Client: The target is a possible transcriptional regulatory protein from Actinomycetes, perhaps one domain of it: METLLKTSEAAQILGVSRQHVVNMCDRGEMVCVHVGSHRRVPSSEVERVTSRRLTREEERSLWLHRALLSPLLTEPDTVVSAARENLRRWSGMHRRDGMAGWYFTKWQRVLNDGLDAVMHVLTSPSEDAREMRQNSPFAGILPEATRVAVLRSFKDHWDREHERAMTE

The starting minibinder is: SYEEELKAKIYRLFESLLKLRELLKNDPQGKEILKKTIRDFREKYGKSNPEEFEKIEREFNEEAQ

This is the structural model for those sequences.
Amino acid sequence: METLLKTSEAAQILGVSRQHVVNMCDRGEMVCVHVGSHRRVPSSEVERVTSRRLTREEERSLWLHRALLSPLLTEPDTVVSAARENLRRWSGMHRRDGMAGWYFTKWQRVLNDGLDAVMHVLTSPSEDAREMRQNSPFAGILPEATRVAVLRSFKDHWDREHERAMTE
Amino acid sequence: SYEEELKAKIYRLFESLLKLRELLKNDPQGKEILKKTIRDFREKYGKSNPEEFEKIEREFNEEAQ
Repeated sequence: METLLKTSEAAQILGVSRQHVVNMCDRGEMVCVHVGSHRRVPSSEVERVTSRRLTREEERSLWLHRALLSPLLTEPDTVVSAARENLRRWSGMHRRDGMAGWYFTKWQRVLNDGLDAVMHVLTSPSEDAREMRQNSPFAGILPEATRVAVLRSFKDHWDREHERAMTE
Repeated sequence: SYEEELKAKIYRLFESLLKLRELLKNDPQGKEILKKTIRDFREKYGKSNPEEFEKIEREFNEEAQ
């Protein structure tokens, strides 16, 4: 049974903002149709998106962001202040295109909401969290040695998980 | 007092570790992140109040079983 959902209804099911659903549609990550002047999302598209696996790049980003949890809990003011400074610099440096500016505003809100909100975005597999991590204000916060170790561990994990695909 | 404030901070940090353990319980990275976080807590806070830190750490490890 196929239903056409409002973008707000799709967002509720996906656990993301309505703007995130609009952005996914605009980027071709989710099929949407127009009914008159309104976007509608087929229910089958919401089901597909909720069940899709992380790409290698998305999972790699998740592993890097999870590694921030240790300094975030150990030195929360230092990490949060560095993230806010990065947001300040980036908002002044980048062209004010809608997508980058939208994510920087959203990160400001998450940082203001507190550590639990930050931890959720750093660890969530949701489409919204994946997009936010692609526009993350935490660049340069992990020590390079830590970053290299995480990426090595991720590569080993990914290769083990996908080893069978190479023999077929 | 400084000592009471430090104890409260150590308890809050381990309370946050309980949240982190639940959040990461199914993640392949989770054990390493928890171990690193506890190691970093110990480096920062363990020397000034070692008995209290070790007591709280033992309680945390017992709940992990």

Consultant: All the structures and outcomes we discuss are computed predictions, untested by experiment.

Client: Binder Lys19 forms a salt bridge with target Asp116, while binder Asp40 hydrogen-bonds to target Ser70 and touches Thr74. Does Lys19Tyr/Asp40Tyr make it bind better?

Consultant: No, predicted binding is far worse, and no reliable placement emerges. Trading two charged contacts for bulky rings probably hurts, though either edit could be responsible. The starting design remains the incumbent.

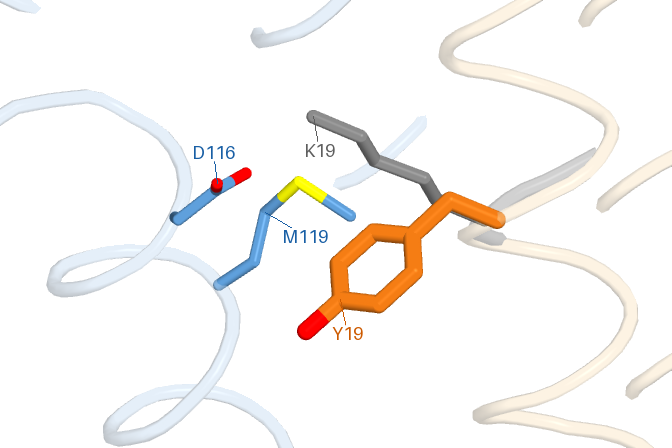
Lys19Tyr overlaid on the earlier pose, with the old side chain gray, the new one orange, and target Asp116 and Met119 blue. Throughout, dashed lines are the polar contacts of just the one model drawn; the discussion ignores those that don't recur across predictions.

Client: Pro28, in the binder's loop, rests against target Trp63 and His157. Would Pro28Ile be a step backward?

Consultant: No, the prediction is more like standing still. Isoleucine keeps the Trp63 contact and loses His157, suggesting that the latter is dispensable. Proline stays.

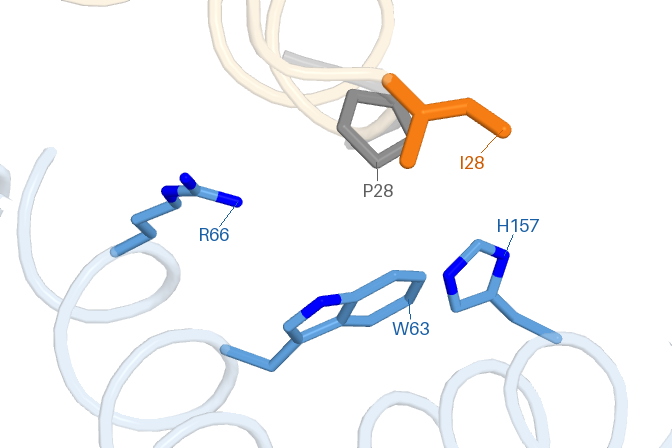
Pro28Ile with target Trp63, Arg66 and His157.

Client: Binder Asp27 makes a salt bridge from the loop to target Arg66, and binder Thr37 meets target Ser70 and Leu73. Is Asp27Trp/Thr37Glu a gain, a loss or neutral?

Consultant: A large predicted loss, leaving no trustworthy pose. Removing the salt bridge could explain it, as could putting a charge beside hydrophobic Leu73. Neither edit is kept.

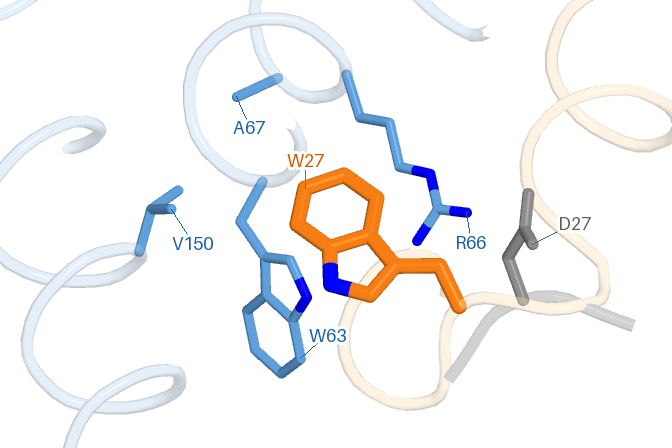
Asp27Trp with target Trp63, Arg66, Ala67 and Val150.

Client: Back to Asp40, on the binder's second helix against target Ser70 and Thr74. Estimate whether Asp40Thr improves, impairs or maintains binding.

Consultant: It likely maintains it. The binder adopts a different pose, with threonine against target Leu73 and Thr74, so new packing may offset the lost hydrogen bond. The incumbent stands.

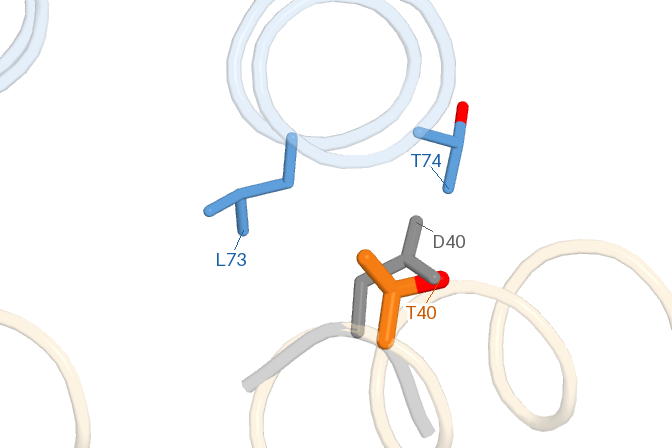
Asp40Thr with target Leu73 and Thr74, the old binder overlaid on the new pose.

Client: Glu15, on the binder's first helix, has no lasting target contact. Does Glu15Arg improve binding?

Consultant: Yes, predicted binding goes up, and this becomes the incumbent. Arginine has no lasting contact either, so direct contacts don't explain it. Elsewhere, binder Ser16 trades target Leu73 for a hydrogen bond to Asp116, binder Leu13 reaches target Pro76, and the loop loses some packing. The charge reversal may alter how the helix settles.

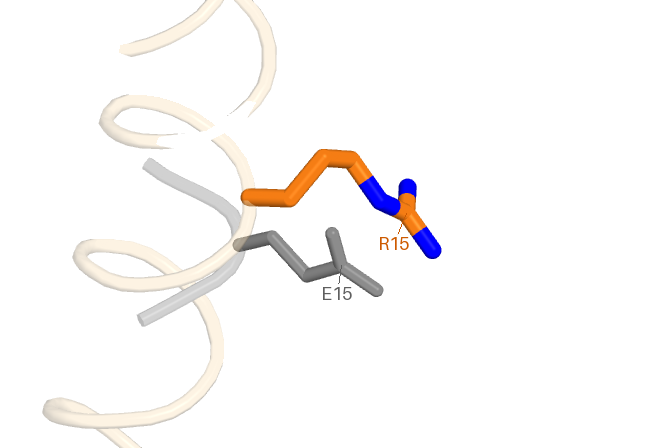
Glu15Arg, the old binder overlaid on the new pose, with no target residue near enough to draw.

Client: Binder Ser16 now touches target Met119 as well as Asp116, and binder Gln29 lies against target Trp63. Would Ser16Val/Gln29Met set us back?

Consultant: Yes, modelled binding worsens sharply, with no dependable pose. Valine cannot make serine's side-chain hydrogen bond and may crowd the site, but its effect can't be separated from methionine's. Both are dropped.

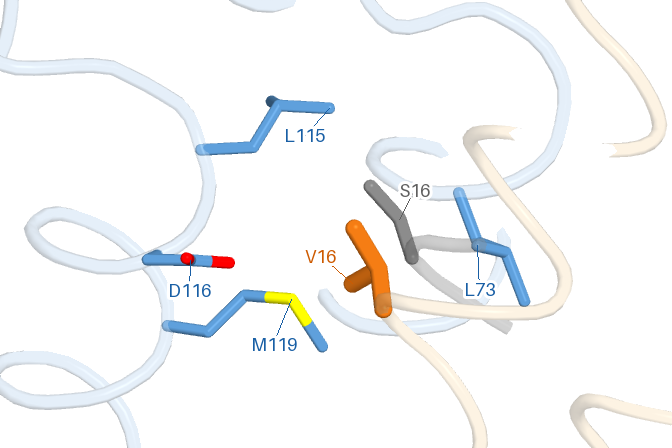
Ser16Val with target Leu73, Leu115, Asp116 and Met119.

Client: Gln29Gly removes that binder side chain from target Trp63. Gain, loss or neutral?

Consultant: Neutral, as predicted, so glutamine stays. Glycine only grazes target Arg66, but binder Asp27 and Phe41 gain packing against target Arg66 and Leu73 respectively, which may compensate.

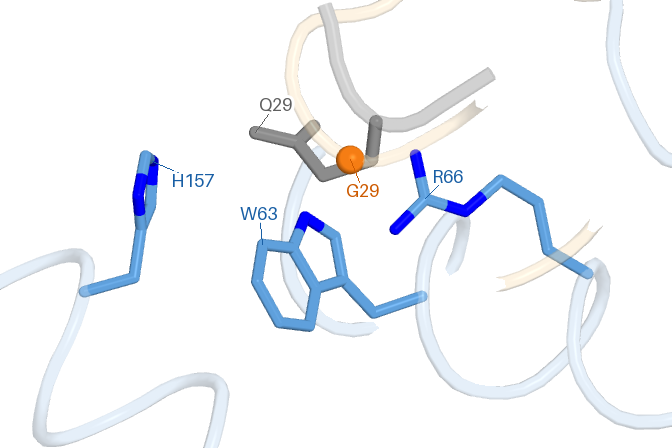
Gln29Gly with target Trp63, Arg66 and His157.

Client: Binder Leu24, late in the first helix, sits against target Thr123. What is your estimate for Leu24Ile?

Consultant: It likely impairs binding, so leucine stays. Isoleucine still touches Thr123, and the contacts offer no clear explanation. Branching next to the backbone may suit this helical position less well.

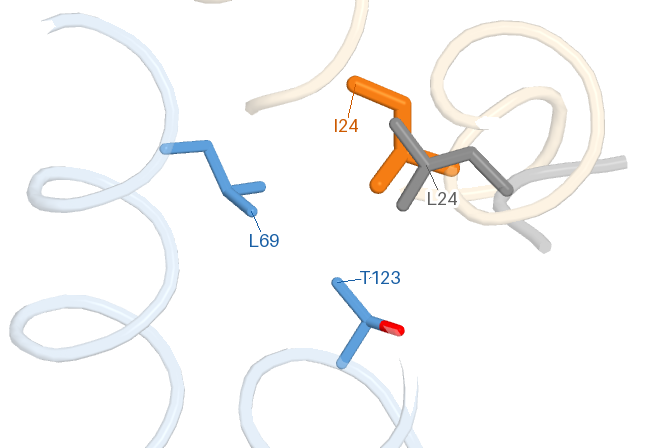
Leu24Ile with target Leu69 and Thr123.

Client: Leu24Tyr/Asp27Ala changes that same leucine and the binder's salt-bridge partner for target Arg66. Does it bind better?

Consultant: No, it is predicted to bind far worse and is discarded. Tyrosine touches target Arg66 and Thr123, while alanine makes no stable contact. The pose shifts, and binder Ser16 loses its hydrogen bond to target Asp116. Both designs lacking Asp27 fare badly, which suggests the bridge matters, although each carries another edit.

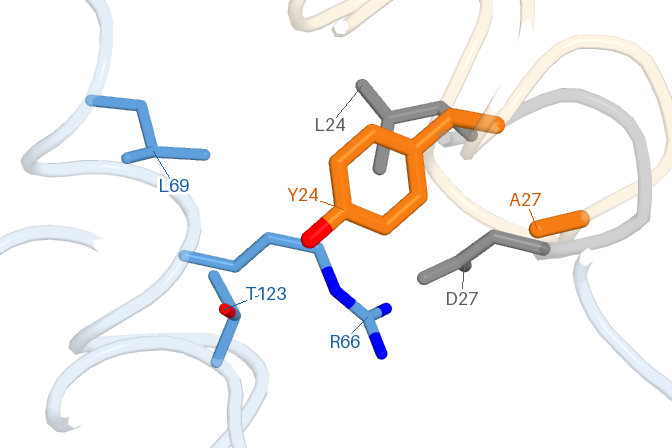
Leu24Tyr/Asp27Ala with target Arg66, Leu69 and Thr123, the old binder overlaid on the new pose.

Client: Binder Leu13, on the first helix, touches target Pro76. Would Leu13Trp be a step backward?

Consultant: No, a predicted step forward, and the new incumbent. Tryptophan lies against target Leu73, and binder Ser16, Leu20 and Thr37 also gain contact with that leucine. Covering this hydrophobic side chain plausibly outweighs losing the hydrogen bond from Ser16 to target Asp116.

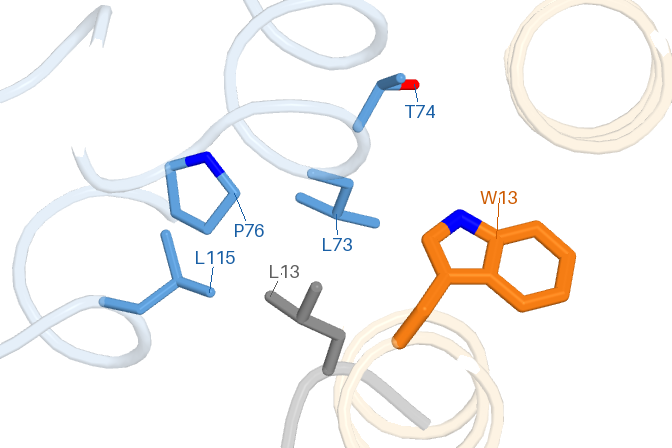
Leu13Trp with target Leu73, Thr74, Pro76 and Leu115.

Client: Binder Trp13 covers target Leu73, while binder Gln29 now touches target Trp63 and hydrogen-bonds to Arg66. How would you label Trp13Phe/Gln29Leu?

Consultant: A predicted gain, and both edits carry forward. Phenylalanine keeps the Leu73 contact, and leucine meets Trp63 while giving up the hydrogen bond. A smaller ring may suffice, and a nonpolar neighbor may suit the target's tryptophan, but neither edit can take the credit alone.

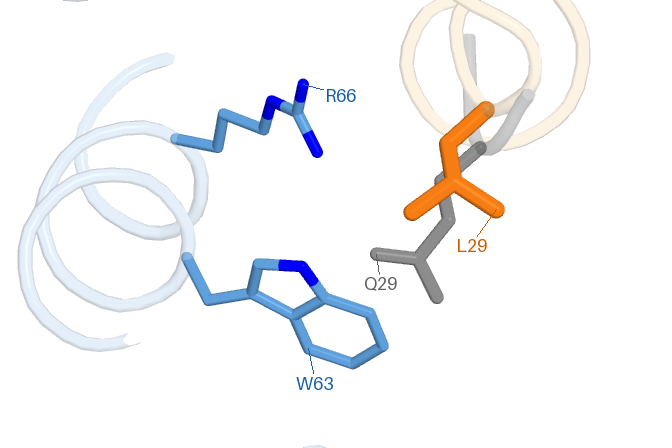
Gln29Leu with target Trp63 and Arg66.

Client: Binder Thr37, on the second helix, contacts target Ser70 and Leu73. Does Thr37Ile improve, impair or maintain binding?

Consultant: It likely maintains it. Isoleucine keeps both contacts and adds target Leu69. This partly polar patch seems to accept either side chain, and threonine stays.

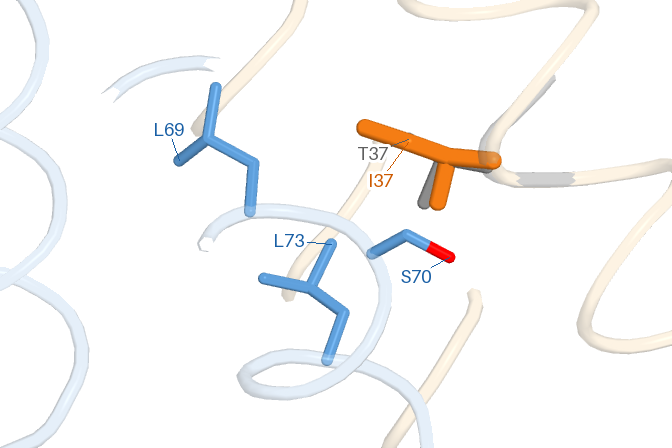
Thr37Ile with target Leu69, Ser70 and Leu73.

Client: Binder Leu24 still rests on target Thr123. Does Leu24Met help?

Consultant: No, predicted binding stays about the same, so the incumbent holds. Methionine preserves the contact. Like leucine, it has no branch next to the backbone, perhaps explaining why it is tolerated better than isoleucine.

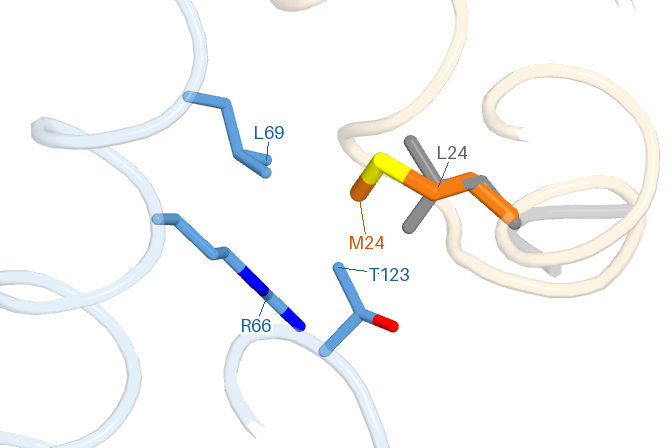
Leu24Met with target Arg66, Leu69 and Thr123.

Client: Binder Leu20, on the first helix, nestles against target Leu69 and Met119. Would Leu20Tyr be a setback?

Consultant: Yes, computed binding worsens greatly. Tyrosine finds no stable contact, and binder Ser16, Lys19 and Leu24 lose their packing on target Leu73, Asp116 and Thr123 respectively. The hydroxyl-bearing ring is probably too large or polar for this hydrophobic spot. Leucine stays.

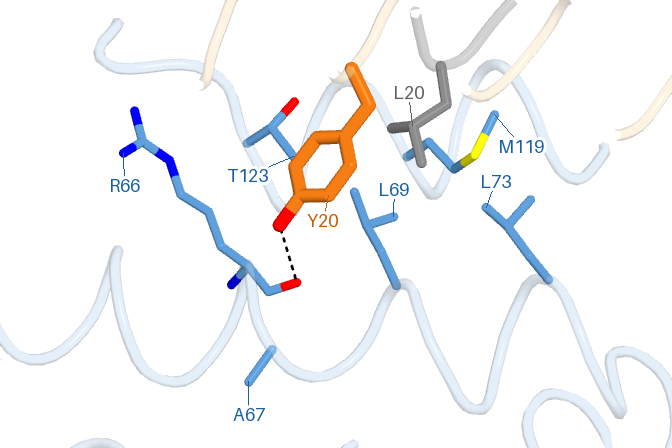
Leu20Tyr with target Arg66, Leu69, Leu73, Met119 and Thr123.

Client: Binder Lys19 now lies along target Asp116 and Met119, and binder Phe41 touches target Thr74. Is Lys19Leu/Phe41Leu a gain, a loss or neutral?

Consultant: A large predicted loss, so neither is kept. Both leucines retain those partners, but binder Tyr45 loses its packing on target Thr74 and Glu75, and its hydrogen bond moves from Glu75 to the Thr74 backbone. Losing the positive charge near Asp116 may hurt, or Phe41 may help position Tyr45.

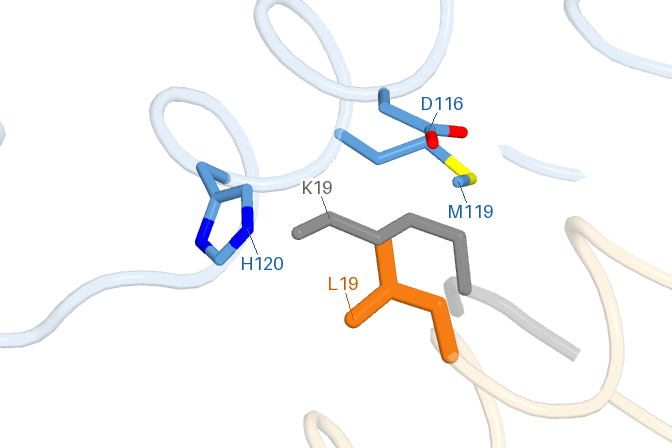
Lys19Leu with target Asp116, Met119 and His120.

Client: Binder Leu17 only brushes target Leu73. What do you estimate for Leu17Ile?

Consultant: It likely maintains binding. Isoleucine makes the same glancing contact, so this position probably contributes little directly. The incumbent is unchanged.

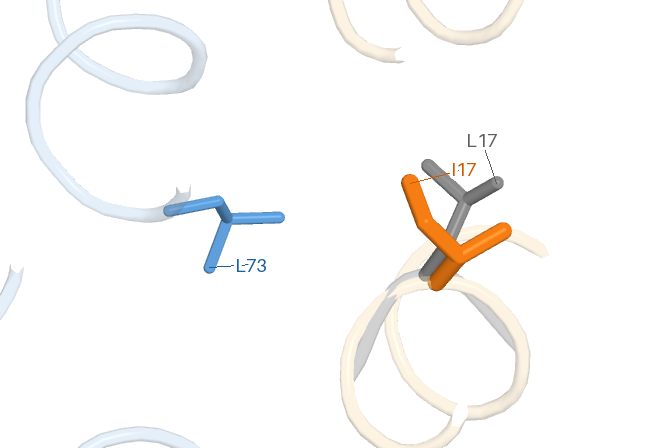
Leu17Ile with target Leu73.

Client: Binder Phe13 and Ser16 both touch target Leu73. Does Phe13Trp/Ser16Thr bind better?

Consultant: No, predicted binding is far worse, and both are dropped. Each still touches Leu73, and threonine adds target Met119, so the contacts don't explain it. Tryptophan's earlier success casts suspicion on threonine's extra methyl group, but the background differs and neither edit is isolated here.

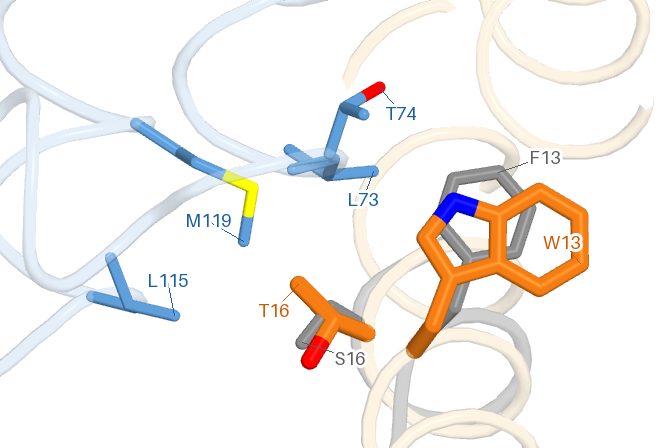
Phe13Trp/Ser16Thr with target Leu73, Thr74, Leu115 and Met119.

Client: Which design is best overall?

Consultant: The one carrying Leu13Phe/Glu15Arg/Gln29Leu, predicted to be far better than the start, with a confidently modelled interface: SYEEELKAKIYRFFRSLLKLRELLKNDPLGKEILKKTIRDFREKYGKSNPEEFEKIEREFNEEAQ

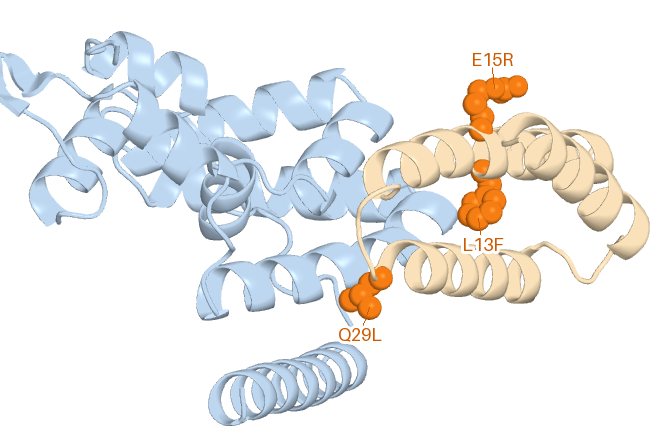
The final complex, with the target pale blue, the binder pale orange and the side chains that differ from the start as orange spheres.

Client: So what does this target want from a binder?

Consultant: The predictions favor closely fitted hydrophobic contacts. On the binder's first helix, that means an aromatic ring at 13 against target Leu73, leucine at 20 against target Leu69 and Met119, and leucine or methionine at 24 against target Thr123. Arginine is preferred to glutamate at binder position 15, apparently indirectly. Leucine at 29, against target Trp63, is favored together with binder Phe13, while positions 17, 28, 37 and 40 each tolerate a substitution without benefit.

They also favor keeping the binder's small Ser16, Lys19 near target Asp116, Asp27 paired with target Arg66, and Phe41 against target Thr74, although that evidence comes from paired edits. Avoid tyrosine at 20 and isoleucine at 24, and be wary of branched side chains at 16 or bulky rings in place of charged contacts.